# Fitting a nanobody to ribosomal protein S6e

A leucine on a helical stretch of the target offers a binder an oily side chain to pack against, with a valine beside it and charged loops nearby. The target is 30S ribosomal protein S6e from an unclassified Diapherotrites archaeon, and the binder is a nanobody. All structures and outcomes here are computed predictions, which real binding may not follow.

Target sequence: MIVNLANPKTKKTYNVKTEGLVFIGRKLGETVDLNVINLKGEGQITGGSTKTGSPMVPFVTGSIQKKVLLSKGLAFKSRFKGEKKRRTVFGNTINEKVEQVNMKIVKIDHSVNLDELFPQKKKEEKK

Starting nanobody: QVQLVESGGGLVQAGGSLRLSCAASGRTSSIAVTGWFRQAPGKERDIVAAIYFGDGSTYYADSVKGRFTISRDNAKNTVYLQMNSLKPEDTAVYYCNAAFISLRTGRVVASWGQGTQVTVSS

Folding the sequences together gives this model.
């Protein structure tokens, strides 16, 4: 499981690789203690996706994969007015099928140095 | 750093009960969450239940809600899965998994047990 941890104050995002169960049962929109990933802070779950690429959606309850008809949305661009497209989505509750979890930092202890813990490889101006 | 040994599997008739145990050894104080997975032949390994050591919150797969209960005995470093009202579809190898913080890296890593067979006959 990969946790994409965004700091809205610095506008930096950190890719935190985890093994195991650390967010099983947590829901979209939930604020969770980051101590389960060894960080002093809190993060809000903003999104996620399964290993097959199905996005998590807030309007499907539970840890279930479901095909839904969508007329408009972020993951769907209509080609004509009234077009609907069947999409495979995942419910609002994390289970083992979730590969990526997106979070924004709500609180972080000042002693935590995220840049040291999770070096940002994609920036070409790193030292 | 954390070793897990499952026990309590076996053959049981439908409607029966079993209790699985997951005994942890090593750096057990670093465990953040322990859970049970199961894998039937030809199927993927799916979550059954989990328990968080911090706040004691639990998770259950929909297929086992109301029938299975996860609990822990912190003094014995053991997590239990009480399985009641067993059905033939519960037949699988059950695996314990623990997520813990590595001393070497400070990151979350996992250990798996070897698995215990549960067979539910009709």
């Amino acid at each position: 499981m990969i946790v994409n941890l965004a700091n809205p104050k610095t506008k930096k995002t950190y890719n935190v690789k985890t093994e195991g169960l650390v967010f099983i049962g947590r829901k979209l929109g939930e604020t969770v203690d980051l101590n389960v990933i060894n960080l002093k802070g809190e993060g809000q779950i903003t999104g996620g996706s399964t290993k097959t690429g199905s996005p998590m959606v807030p309007f499907v309850t539970g840890s279930i994969q479901k095909k839904v008809l969508l007329s408009k949305g972020l993951a769907f661009k209509s080609r004509f007015k009234g077009e609907k497209k069947r999409r495979t989505v995942f419910g609002n509750t994390i289970n083992e099928k979730v590969e990526q979890v997106n979070m924004k930092i709500v609180k972080i202890d000042h002693s935590v140095n995220l840049d040291e813990l999770f070096p940002q490889k994609k920036k070409e101006e790193k030292k | 750093q954390v070793q897990l040994v499952e026990s309590g599997g076996g053959l049981v008739q439908a409607g029966g009960s079993l209790r699985l145990s997951c005994a942890a050894s090593g750096r057990t104080s670093s465990i953040a969450v322990t859970g049970w997975f199961r894998q039937a032949p030809g199927k993927e390994r799916d979550i059954v239940a989990a328990i968080y050591f911090g706040d004691g919150s639990t998770y259950y797969a929909d297929s086992v809600k109301g029938r299975f209960t996860i609990s822990r005995d912190n003094a014995k470093n053991t997590v239990y899965l009480q399985m009641n009202s067993l059905k033939p579809e519960d037949t699988a190898v059950y695996y314990c998994n623990a997520a813990f913080i590595s001393l070497r890296t400070g990151r979350v890593v996992a250990s798996w047990g070897q698995g215990t067979q549960v067979t539910v006959s009709s």

Numbering runs sequentially along each chain, without an antibody scheme. The leucine is target L21, and at the start binder V33 and F37 rest on it. CDR2 lies along target L21 to R26, CDR3 reaches target E19, I37 and N38, and the framework meets target E96 and K97. Every substitution is in the binder, and each variant is made from, and compared with, the best design so far.

## 1. R107G+V109A

With R107G+V109A, the modelled interaction gets weaker. In CDR3, glycine gives up the packing of R107 on target F118, and alanine only grazes target E19, where V109 rested. Both substitutions remove contact surface, so either could be responsible.

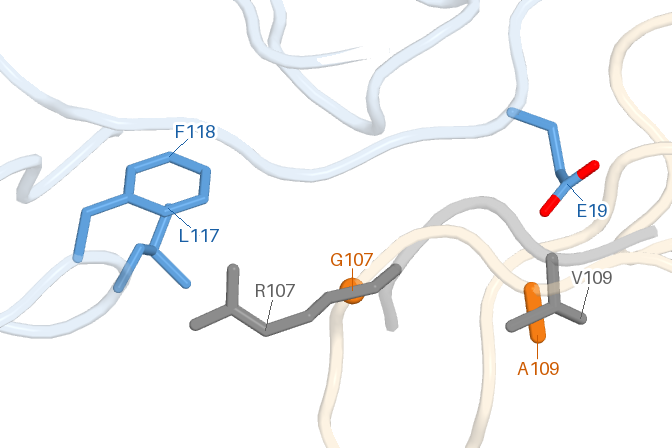
R107G+V109A near target E19 and F118, with old side chains in gray, new ones in orange and target residues in blue. In every panel, a dashed line is a polar contact in that particular model; the text counts only contacts that most of the models share.

## 2. A99M+V109Y

A99M+V109Y makes the modelled interaction much weaker, and no reliable binding position emerges. In the starting design, these CDR3 residues lie against target G20 and E19. Larger side chains may not fit so close to the target's backbone, though without a dependable structure this is a guess.

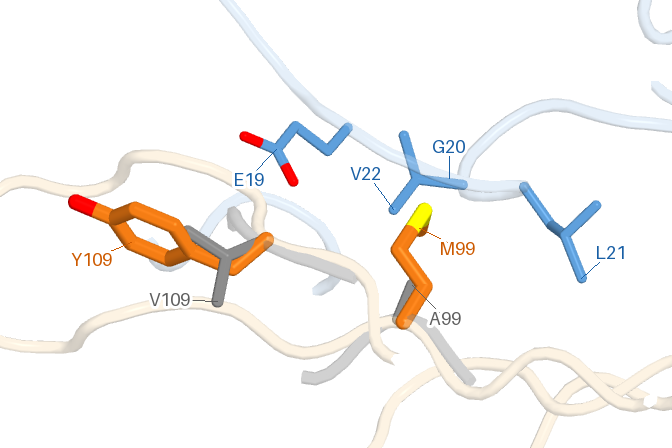
A99M+V109Y laid onto the earlier design's pose, beside target E19 to V22.

## 3. R107G+V109I

R107G+V109I also leaves the modelled interaction much weaker, with the nanobody's placement uncertain. It differs from variant 1 only at position 109, next to target E19. Alongside G107, then, isoleucine is tolerated less well than alanine, perhaps because of its bulk.

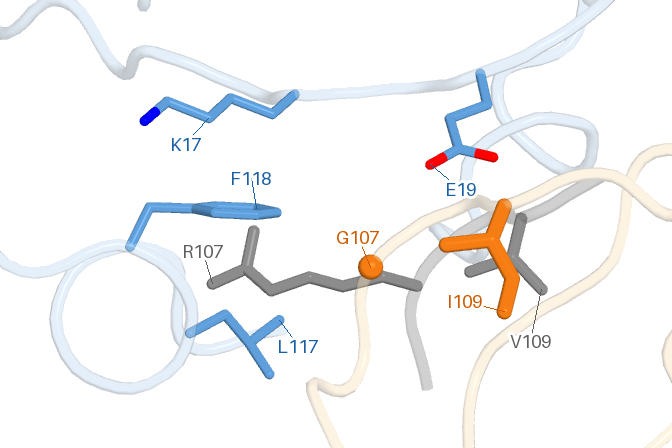
R107G+V109I near target K17, E19 and F118.

## 4. N97V

N97V strengthens the modelled interaction. At the base of CDR3, the polar asparagine only brushes target G20 and L21, whereas valine packs on L21. Binder A99 now reaches that leucine too, while binder F37 leaves it and V109 eases off target E19.

A compact hydrocarbon probably suits the leucine better than an amide, which is costly to bury without hydrogen-bond partners. N97V is carried forward.

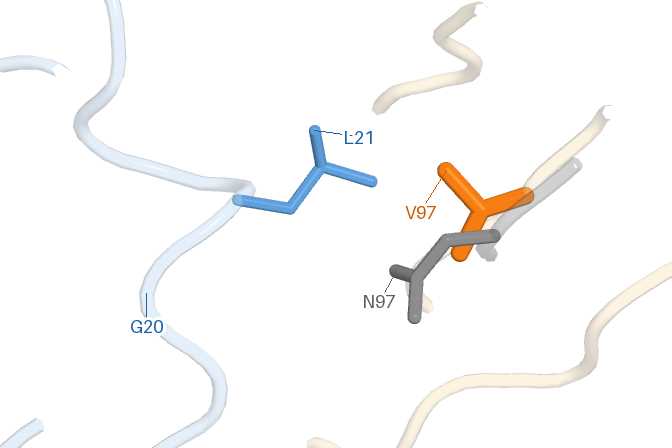
N97V beside target G20 and L21.

## 5. I101Y

After I101Y, the modelled interaction is much weaker. In CDR3, isoleucine packs on target N38, and tyrosine extends this to target I37 and F118. However, binder V33 and Y52 lose their hold on target V22, and binder R107 comes near the like-charged target K17. The ring seems to win its contacts by disturbing the fit elsewhere.

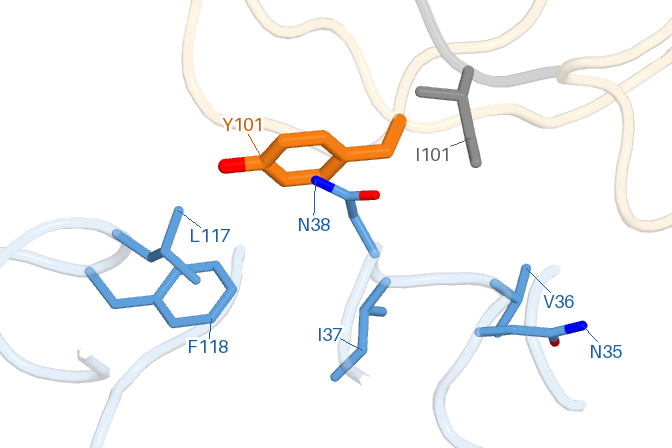
I101Y near target I37, N38 and F118.

## 6. Y59H+A110P

Y59H+A110P greatly weakens the modelled interaction, and the complex cannot be placed with confidence. Y59 in CDR2 had covered target I24 and G25 and hydrogen-bonded to target S63, while A110 in CDR3 lay on target E19. Histidine offers a smaller, more polar ring, and proline constrains the backbone and lacks its NH. Either could account for the loss.

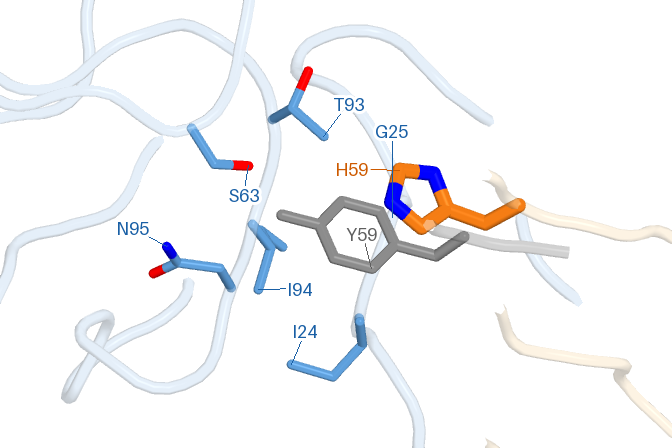
Y59H near target I24, G25 and S63.

## 7. V33F+Y52G

Under V33F+Y52G the modelled interaction becomes far weaker, with no trustworthy arrangement of the two proteins. V33 in CDR1 had packed on target L21 and V22. Y52 in CDR2 had packed on target V22 and R26 and hydrogen-bonded to the backbone of target V22 and I24. Phenylalanine may crowd the first site, and glycine leaves no side chain for the second, but their effects cannot be separated.

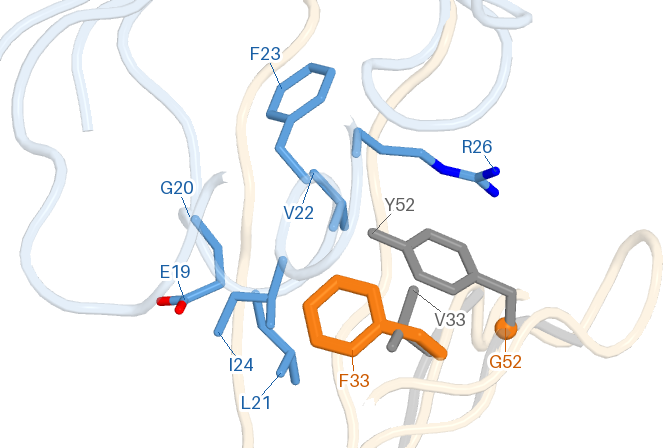
V33F+Y52G laid onto the earlier design's pose, along target L21 to I24 and R26.

## 8. A110S

A110S leaves the modelled interaction about the same. Serine keeps the packing on target E19 and hydrogen-bonds to it. That bond may only replace those both partners would make with water. Alanine stays.

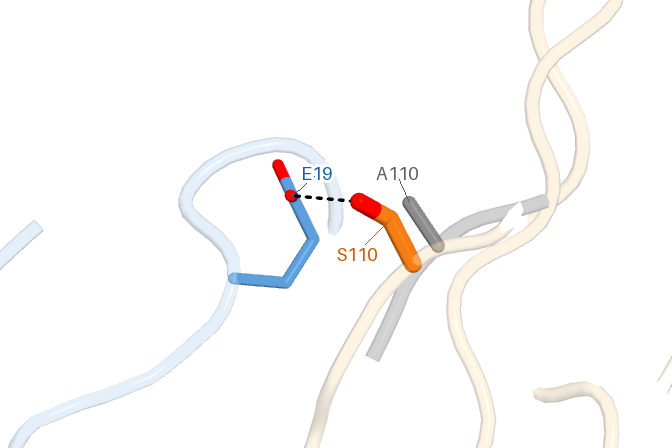
A110S beside target E19.

## 9. V97F

The modelled interaction gets weaker with V97F. Phenylalanine still packs on target L21, and binder F37 returns to it, but binder V33 and A99 lose contact with the leucine. Together with variant 4, this suggests that position 97 favors a nonpolar side chain small enough to share L21 with its neighbors.

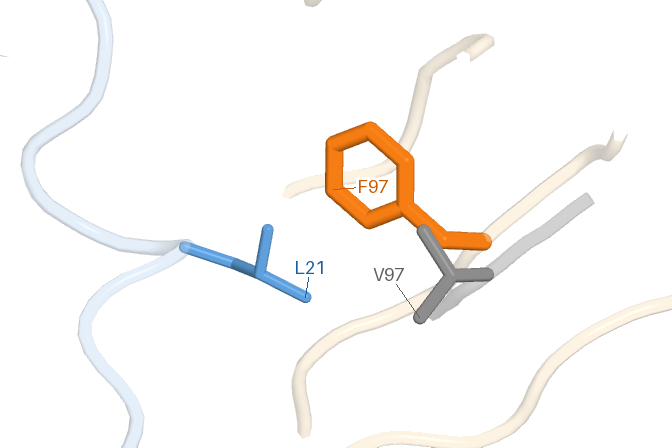
V97F beside target L21.

## 10. A32L

A32L gives a stronger modelled interaction. Alanine at this CDR1 position has no lasting contact with the target, while leucine reaches target V22 and V36. The longer side chain probably covers nonpolar surface that was left open, and it does so without displacing other contacts. A32L joins N97V in the best design so far.

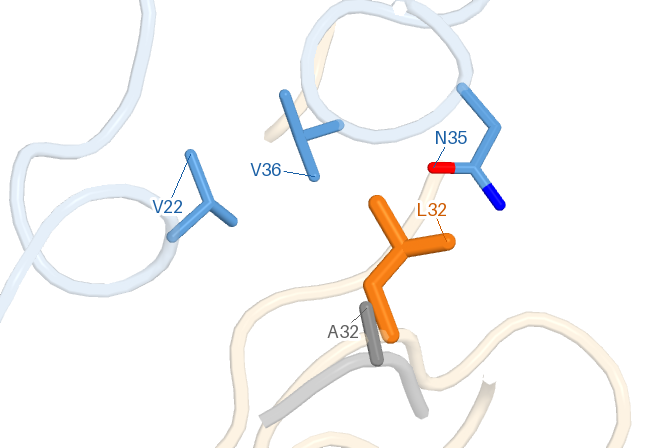
A32L near target V22, N35 and V36.

## 11. T34V+Y52R

With T34V+Y52R, the modelled interaction gets stronger. In CDR1, threonine makes no stable contact, and valine only just reaches target L21. At position 52, arginine keeps the hydrogen bond to the backbone of target I24 and the packing on target R26, but gives up the contacts with target V22. Binder L32 shifts from target V36 to N35, A99 gains target E19, and V108 trades packing on E19 for a backbone hydrogen bond.

Arginines can stack despite their like charges, but the contacts do not clearly explain the gain or assign it to either substitution. Both are carried forward.

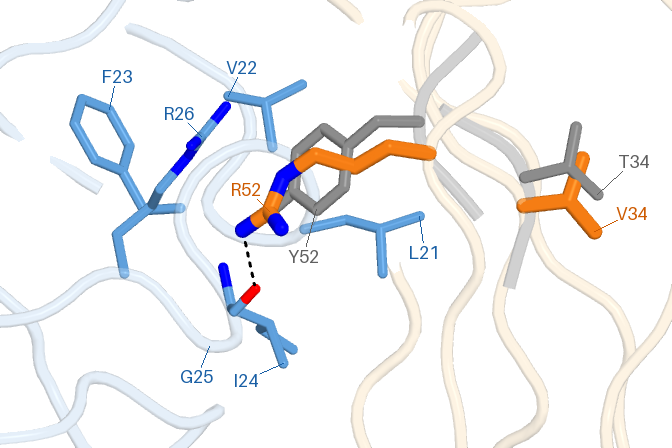
T34V+Y52R near target L21, I24 and R26.

## 12. Y59F

Y59F makes little difference to the modelled interaction. Removing the hydroxyl removes the hydrogen bond to target S63, while the ring still covers target I24 and G25. The ring's packing therefore appears to matter more than the bond. Tyrosine is retained.

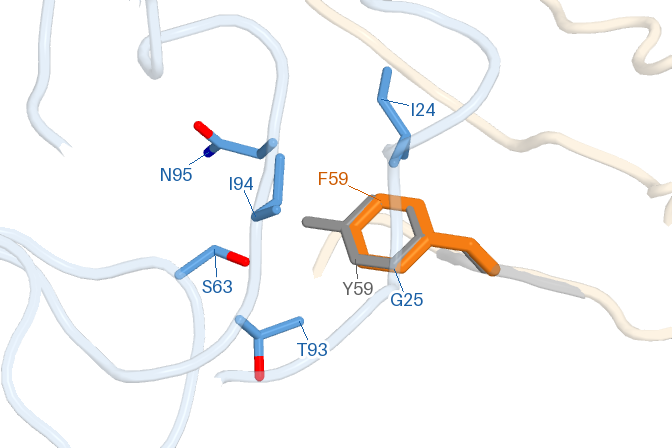
Y59F near target I24, G25 and S63.

## 13. A99L+I101N

A99L+I101N weakens the modelled interaction sharply. Leucine keeps the alanine's contacts with target E19 and L21 and adds target V22, while asparagine replaces packing on target N38 with a hydrogen bond. Meanwhile, binder L32 loses target V22 and N35, and binder V33 loses target L21. A larger residue at 99 may push CDR1 aside, which would fit variant 2, but neither variant changes that position alone.

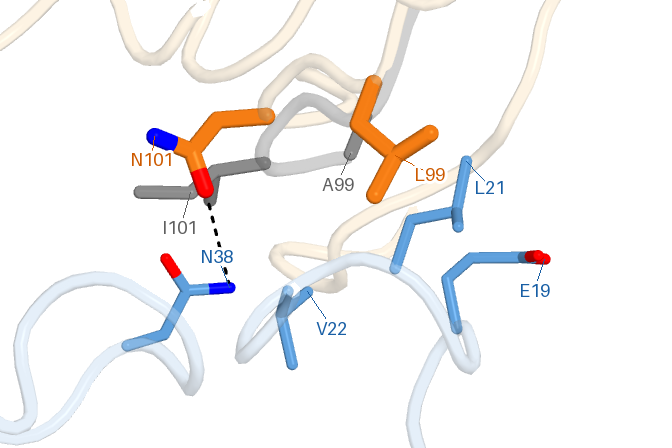
A99L+I101N near target E19, L21, V22 and N38.

## 14. R52E+V109S

For R52E+V109S, the modelled interaction is much weaker and no convincing complex forms. Glutamate might seem a natural partner for target R26, but it cannot donate a hydrogen bond to the backbone of target I24, as tyrosine and arginine can. V109 only skims target E19 by this stage, yet serine there could still affect the shape of CDR3, so the cause stays open.

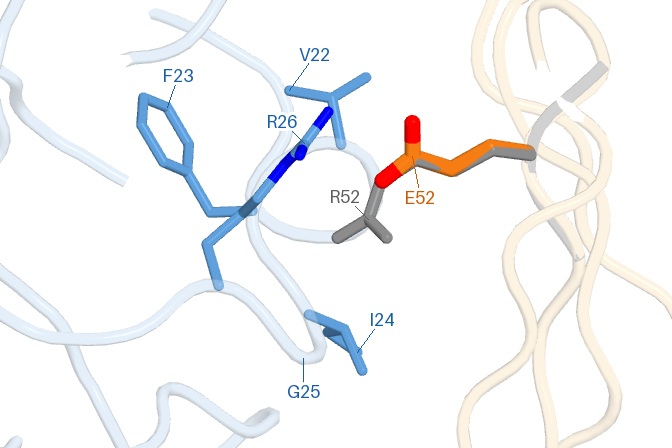
R52E laid onto the earlier design's pose, near target I24 and R26.

## 15. V108H

V108H results in a weaker modelled interaction. In CDR3, valine packs on target I37 and shares a backbone hydrogen bond with target E19. Histidine spreads over target E19, V22 and V36 to N38, and hydrogen-bonds to the backbone of target N35 and V36. However, the backbone bond to E19 disappears, binder L32 loses target N35, and binder A99 loses E19. The wider footprint apparently does not repay these losses.

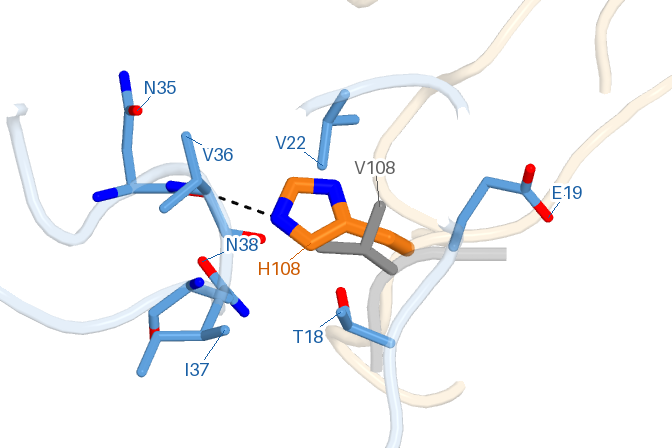
V108H among target E19, V22 and N35 to N38.

## 16. G106D

The modelled interaction is essentially unchanged by G106D. This CDR3 position hydrogen-bonds to target N38 through its backbone, which aspartate does as well as glycine. The new side chain adds no contact, and glycine stays.

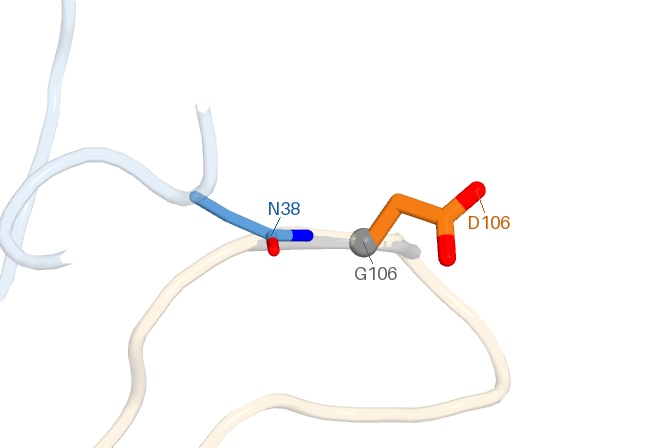
G106D beside target N38.

## What the target wants

The best design overall is variant 11, carrying A32L+T34V+Y52R+N97V. Its modelled interaction is much stronger than that of the start, and its interface is predicted with confidence.

Final nanobody: QVQLVESGGGLVQAGGSLRLSCAASGRTSSILVVGWFRQAPGKERDIVAAIRFGDGSTYYADSVKGRFTISRDNAKNTVYLQMNSLKPEDTAVYYCVAAFISLRTGRVVASWGQGTQVTVSS

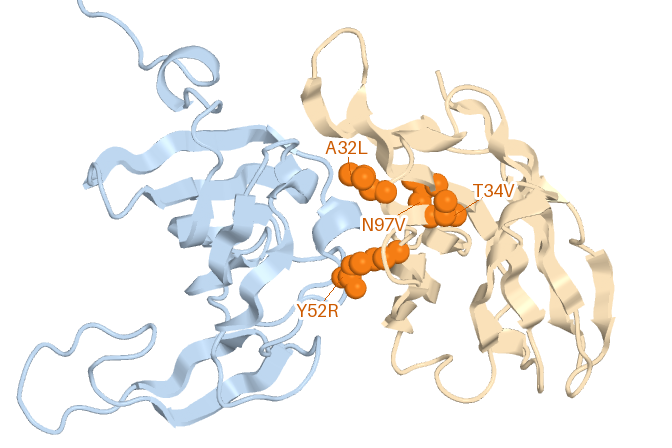
The whole final complex, with the target in pale blue, the binder in pale orange and side chains that differ from the start as orange spheres.

The predictions favor aliphatic side chains of matched size around target L21 and V22: leucine at binder position 32, valine at 33 and 97, and alanine at 99. In CDR3, they favor keeping I101 against target N38 and V108 against target I37, with the backbone of V108 bonded to target E19. Position 110 accepts alanine or serine, and 106 accepts glycine or aspartate.

Along target I24 to R26, they favor an aromatic ring at binder position 59, with or without a hydroxyl, and a long hydrogen-bond donor at 52, where arginine does well in combination with V34. The framework contacts go untested: binder F37 and I47 pack on target E96, and binder D46 forms a salt bridge with target K97.

The predictions disfavor phenylalanine at binder position 97, tyrosine at 101 and histidine at 108, each of which touches the target at the expense of its neighbors' contacts. Enlarging A99 or replacing V109 also calls for caution, though that evidence comes only from paired substitutions. On this surface, added bulk is favored where it reaches open nonpolar surface and leaves the surrounding fit intact.